The target is a DUF86 domain-containing protein from Bacillaceae, possibly one domain of a longer chain.

Target sequence: MYNVNRKKIEEILNNLKQVLEIVRPILNYSQEQFIEDKFATLALERAMHISVESIVDVGNYLIDGFIMRDPGSYVDIIEILNDERVIPDEEAIKLKQLVEFRKNLVHDYTRLNYNYLFQLFKEMYNAISNFEKYVYEYLRKELG

The site includes the target's N-terminus (M1 to N3), the stretch from F66 to D70, and an acid-rich helix followed by R85.

The starting design is an 80-residue minibinder: PPFAFRRSSSGRSGLYAINGQYYSPYRELREFVFANAHLSPADLEREGRAFADQFRPYMSDEDFRDLLRKLQKLLRLVNQ

Co-folded model of the target and the binder:
Amino acid sequence: MYNVNRKKIEEILNNLKQVLEIVRPILNYSQEQFIEDKFATLALERAMHISVESIVDVGNYLIDGFIMRDPGSYVDIIEILNDERVIPDEEAIKLKQLVEFRKNLVHDYTRLNYNYLFQLFKEMYNAISNFEKYVYEYLRKELG
Amino acid sequence: PPFAFRRSSSGRSGLYAINGQYYSPYRELREFVFANAHLSPADLEREGRAFADQFRPYMSDEDFRDLLRKLQKLLRLVNQ
């Protein structure tokens, strides 16, 4: 009954999972190890950018497919998903904070705070990783 | 039921509160339309609009017009 682009959602989430696997070892770095490893800093910067875009893009596919209210901002996409019970309150709090960082990744990349990037990654990893589970649970509930 | 309206952080309508419990007009409308998809197209439109009108006192004019646009999308989807 709904027109949801499940194929595209699955493609985005599968890519996100692969990206998170690549950077997962960085969770075990000290702050000093991270800052000094320039390959790790570039990889994490890219992985966090992909994470934000993936969540936003999947959010837009859900909003369009399930005829949810129109978002007014990137953060509003997360608010809509929480309002619709796609994601629980704790997840929404984390993902709003993550999405607020999008501006820094896209526009302020020449002066990115890598210490904060590392802190954010450690704080957000589980929330980013769990997003797939919540999306598939919602799709199963609403389309099954 | 009476509603207390709460805007999202972007200023768009998202949730409303009744006795400390929050509801989404968009989700409620969608659930109503699908639960009544057995009605004739004319009856579903009339009942869907009556249901949506319950939110009117609690939404800005802009947000309510958006809710009605979503009702029309839902009606087209169900009636195909």

All structures and binding outcomes here are computational estimates, and none has been measured. Mutations are always in the binder, and each variant is compared with the parent, the best design so far.

## Variant 1

Problem: Is there any predicted binding benefit from L77Y?

Solution: None. It's a liability. In binder helix 3, L77 packs against target M1 and Y2. Tyrosine extends this to N3 and adds backbone hydrogen bonds, but binder R27 loses its hydrogen bond to the target D83 backbone. That loss may offset the local gains.

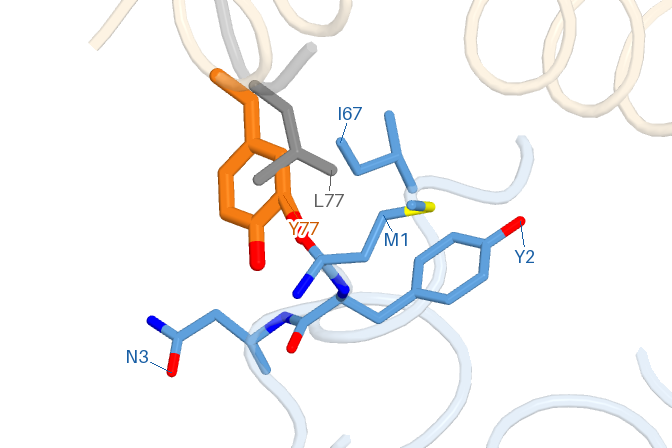
L77Y beside target M1, Y2, N3 and I67, with the old side chain gray, the new one orange and target residues blue. The close-ups each come from a single predicted structure, whose polar contacts are dashed; the text follows the consensus of the predictions, so the two can differ.

## Variant 2

Problem: Is the predicted binding of R12Y/R27Q/R30K stronger or weaker?

Solution: Much weaker. In the parent, loop residue R12 and helix 1 residue R27 hydrogen-bond to the backbones of target D70 and D83, respectively. R30, also in helix 1, engages target Y2, F66, I67 and E84. The variant cannot be placed reliably, so its contacts are unknown and no single mutation can be blamed.

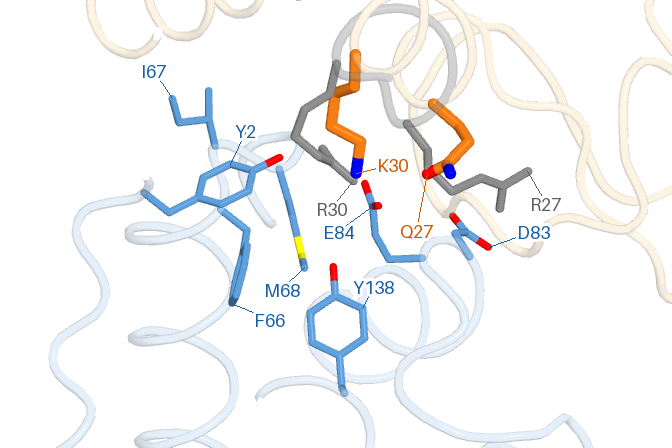
R27Q and R30K laid onto the parent's pose, near target Y2, F66, I67, D83 and E84.

## Variant 3

Problem: Characterise the computed binding outcome of P1S.

Solution: Essentially unchanged binding. Neither residue at the binder's N-terminus keeps steady contact with the target. Binder S10 loses its hydrogen bond to target D76, apparently at little cost. The parent stays.

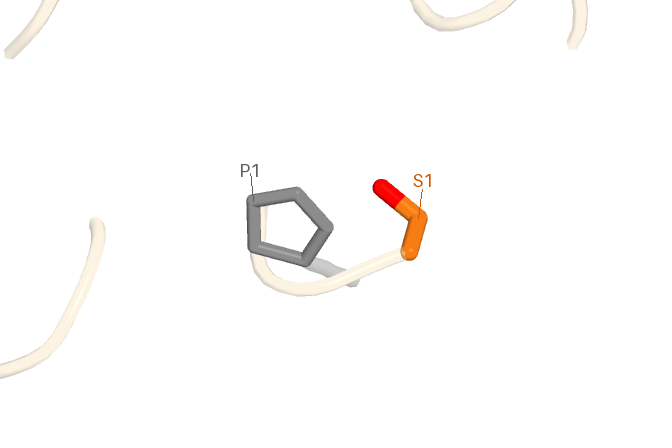
P1S, with no target residue close enough to draw.

## Variant 4

Problem: What is R12Y/S13D/L74V expected to do to binding?

Solution: Nothing notable; predicted binding holds steady. In the binder loop, Y12 trades a hydrogen bond to the target D70 backbone for packing against target R69, while D13 loses serine's faint contact with R69. In helix 3, V74 covers target I67 as leucine does, suggesting that a smaller hydrophobic group suffices. The parent stays.

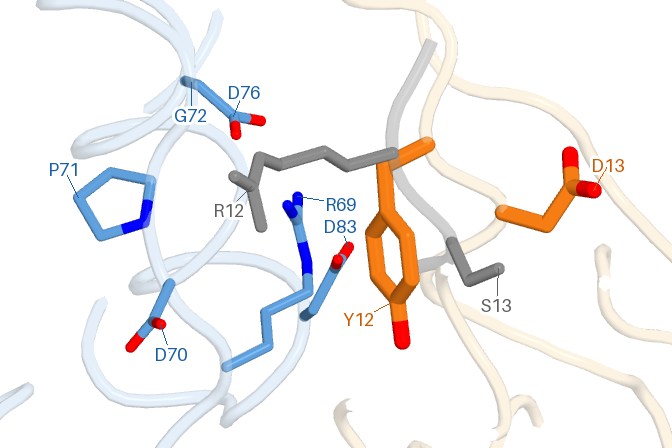
R12Y and S13D near target R69, D70, D76 and D83.

## Variant 5

Problem: Does I18A/S24N bring any predicted binding benefit?

Solution: Yes, a predicted benefit. Binder loop position 18 has no steady contact before or after. Loop residue S24 only grazes target D83 and E84, whereas the longer asparagine hydrogen-bonds to E84. Binder R12 also exchanges its bond to target D70 for a salt bridge with D83. These contacts plausibly help, though neither mutation is tested alone. This becomes the parent.

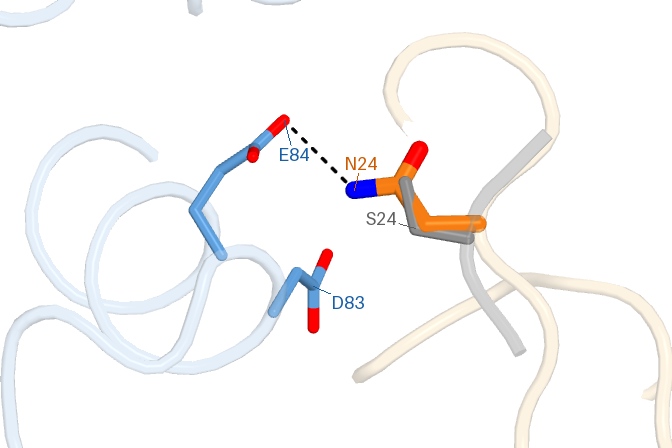
S24N beside target D83 and E84.

## Variant 6

Problem: With this parent, does L77Y make modelled binding stronger or weaker?

Solution: Weaker. Leucine packs against target M1 and Y2, but tyrosine here holds only Y2, and binder R12 loses its salt bridge to target D83. The larger ring seems to fit poorly in this setting.

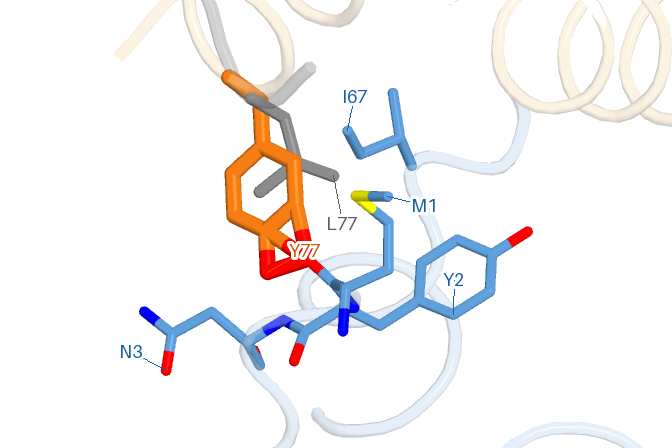
L77Y near target M1, Y2, N3 and I67.

## Variant 7

Problem: Characterise the predicted binding outcome of Y22W/L77E.

Solution: Impaired binding. In binder strand 2, Y22 packs against and hydrogen-bonds to target D83; tryptophan, lacking the hydroxyl, scarcely reaches it. E77 gives up leucine's packing and only brushes target M1, N3 and I67, a largely nonpolar patch unlikely to welcome a charge. Either change could be responsible.

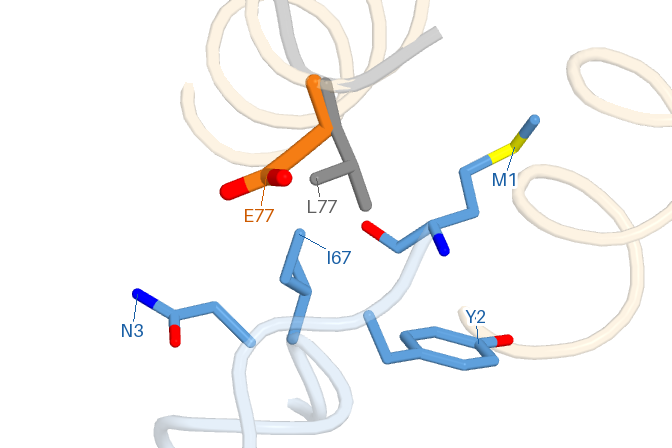
L77E near target M1, Y2, N3 and I67.

## Variant 8

Problem: What does S13N do to predicted binding?

Solution: It strengthens it. Binder S13 lightly touches target E79, while asparagine hydrogen-bonds to it, probably helped by the extra reach of its amide. Binder R27 gains packing against target R85, although binder R12 loses its salt bridge to target D83. This becomes the parent.

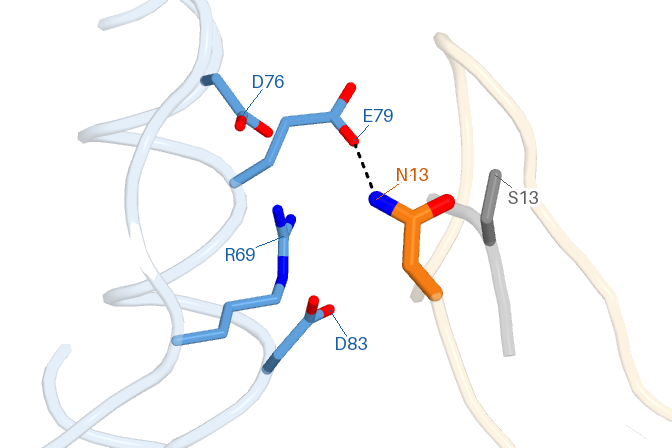
S13N near target R69, D76, E79 and D83.

## Variant 9

Problem: Is any binding benefit expected from N13S/K70N/L77Y?

Solution: Yes, a predicted benefit. In helix 3, K70 packs against target I67, bonds to the M68 backbone and pairs with D70; asparagine instead hydrogen-bonds to the backbones of I67 and M68. Y77 exchanges packing against target Y2 for I67, keeps M1 and bonds to its backbone. Restored S13 drops the bond to target E79, but its backbone and that of binder R12 now bond to target D83.

Since L77Y alone twice lowers predicted binding, tyrosine may depend on its companions, or they may outweigh its cost. All three mutations enter the new parent.

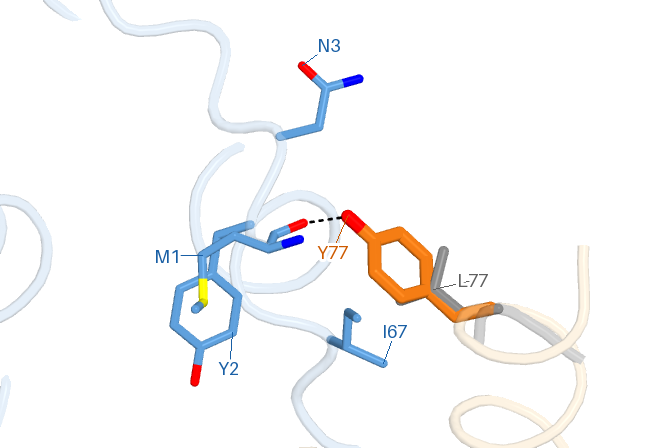
L77Y with the old binder laid onto the new pose, near target M1, Y2, N3 and I67.

## Variant 10

Problem: Pick the word for the computed binding of E31L/N70K: stronger or weaker?

Solution: Weaker, by a wide margin. Helix 1 position 31 goes from no steady contact to grazing target Y2. K70 abandons asparagine's bonds to the target I67 and M68 backbones, packing against R69 and pairing with D70. Binder K73 loses its own bonds to target M68 and D70, so the lysines may compete. E31L could also contribute.

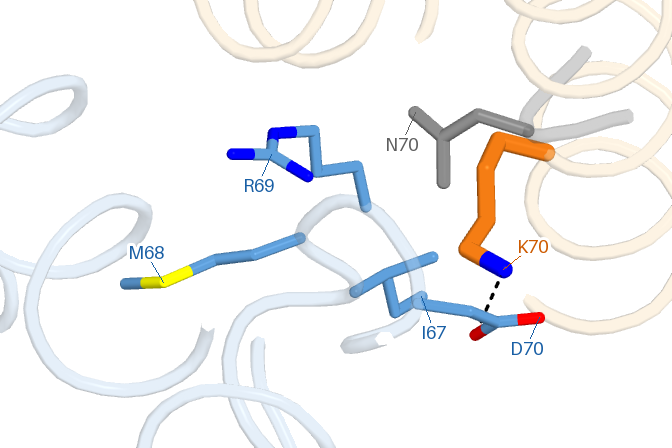
N70K beside target I67, M68, R69 and D70.

## Variant 11

Problem: Characterise the modelled binding outcome of Y22R.

Solution: Impaired binding. Binder Y22 packs against target D83 and R85 and hydrogen-bonds to the D83 backbone. Arginine replaces these contacts with a salt bridge to D83, but brings positive charge close to R85. Binder S10 also lets go of target D89. A neutral ring seems better suited to these oppositely charged neighbours.

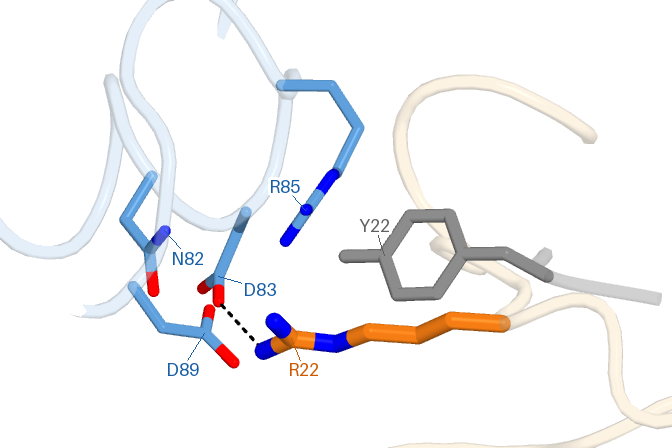
Y22R near target N82, D83, R85 and D89.

## Variant 12

Problem: What does N24R/R30K do to binding in the prediction?

Solution: It weakens it greatly. R24 shifts asparagine's backbone bond from target D83 to E84 and puts positive charge beside target R85. K30 keeps arginine's links to target F66 and E84 but loses the hydrogen bond to Y2. The backbones of binder R12 and S13 also release target D83. Repulsion and the missing guanidinium group may both matter.

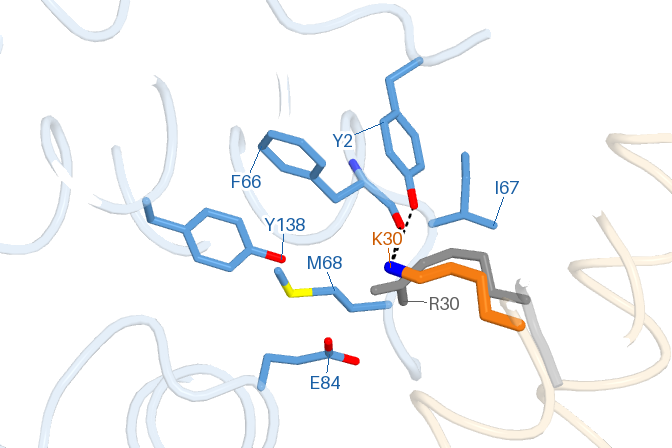
R30K among target Y2, F66, I67, M68, E84 and Y138.

## Variant 13

Problem: Is there any computed binding benefit from S13H/R27H?

Solution: None. It's a major liability. H13 replaces serine's backbone bond to target D83 with side-chain bonds to R69 and D83, while binder R12 loses contacts with both. H27, shorter and mostly uncharged, loses arginine's salt bridge to target E142. Either disruption could account for the result.

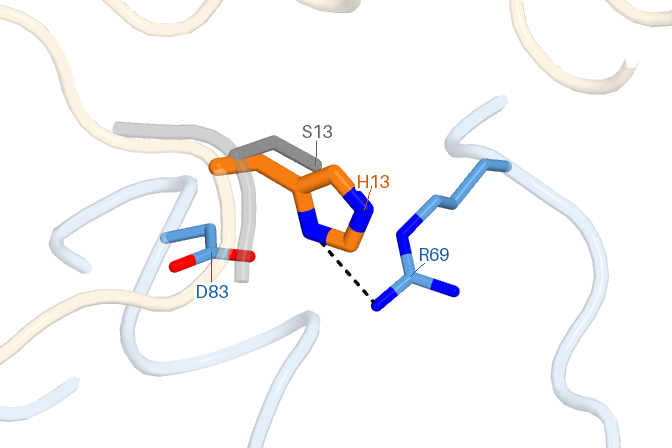
S13H beside target R69 and D83.

## Variant 14

Problem: Is Y22W/Y26W predicted to bind more strongly or more weakly?

Solution: More weakly. W22 still packs against target D83 and R85 but loses tyrosine's bond to the D83 backbone. In helix 1, W26 rests on target R69 just as tyrosine does. Binder S10 loses target D89. The missing hydroxyl at 22 is a plausible cause, though Y26W is not excluded.

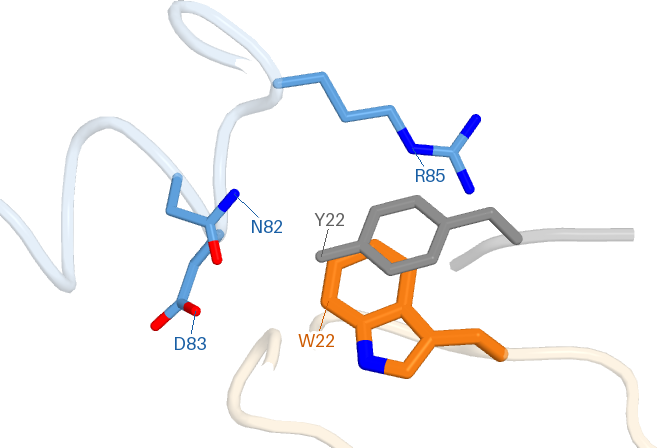
Y22W near target N82, D83 and R85.

## Variant 15

Problem: Characterise the expected binding outcome of G11K/Y22R/R30M.

Solution: Severely impaired binding. The parent's loop residue G11 lies lightly against target E79, N82 and D83. No dependable pose emerges for the variant, leaving its contacts unknown. Y22R is already unfavorable alone, and methionine cannot reproduce binder R30's salt bridge to target E84, so the costs may add up.

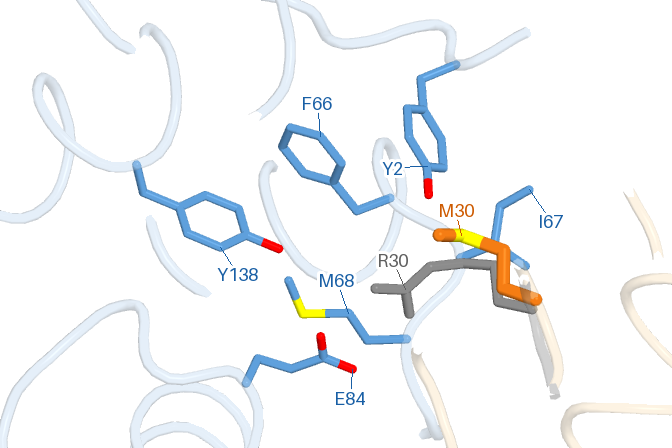
R30M laid onto the parent's pose, among target Y2, F66, I67, M68, E84 and Y138.

## Variant 16

Problem: What does R12L/Y22P/Y26L do to modelled binding?

Solution: It weakens it sharply. L12 gives up arginine's packing against target R69 and E79 and its backbone bonds to E79 and D83, merely resting on D83. P22 loses tyrosine's hold on target D83 and only skims R85. L26 leaves target R69 for D83 and E84. New binder backbone bonds to target R85 suggest a rearranged interface, perhaps because proline disturbs strand 2.

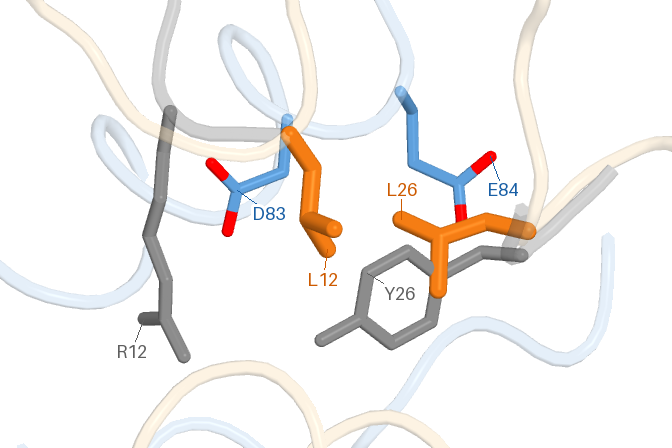
R12L and Y26L with the old binder laid onto the new pose, near target D83 and E84.

## The final design

The best design overall is variant 9, which differs from the start by I18A/S24N/K70N/L77Y. Its predicted binding is far better than the start's, and its interface is modelled with confidence.

Final sequence: PPFAFRRSSSGRSGLYAANGQYYNPYRELREFVFANAHLSPADLEREGRAFADQFRPYMSDEDFRDLLRNLQKLLRYVNQ

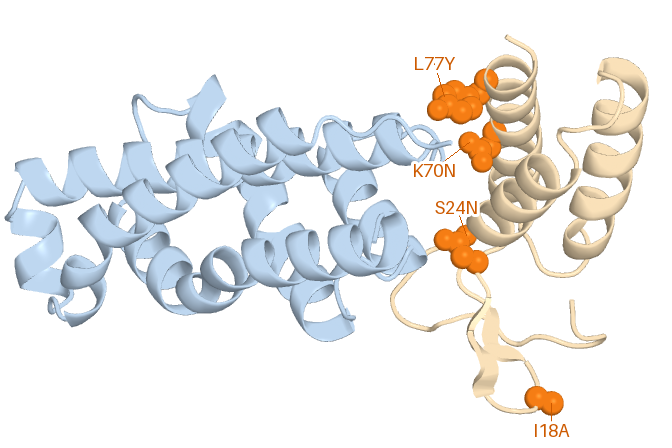
The final complex, with the target pale blue, the binder pale orange and side chains that differ from the start as orange spheres.

## What this target wants

Around target D83 and R85, the predictions favor neutral hydrogen-bonding side chains: tyrosine at binder position 22 and asparagine at 24, supported by backbone bonds from binder R12 and S13. Arginine at 22 or 24 approaches target R85 and appears only in variants with weaker predicted binding. Tryptophan and proline at 22 are also best avoided.

In helix 1, the predictions favor keeping R30, which links target Y2, F66 and E84. Every variant replacing it fares much worse, though each carries other mutations. The same holds for binder R27, which pairs with target E142. Binder Y26 supplies an aromatic face for target R69.

Target M1, Y2 and I67 are covered by hydrophobic groups at binder positions 34, 74 and 77, and glutamate at 77 looks unsuitable. The predictions favor Y77 only in the combination that includes N70, whose amide bonds to the target backbone while binder K73 pairs with target D70. A side chain's predicted value here can depend on the mutations that accompany it.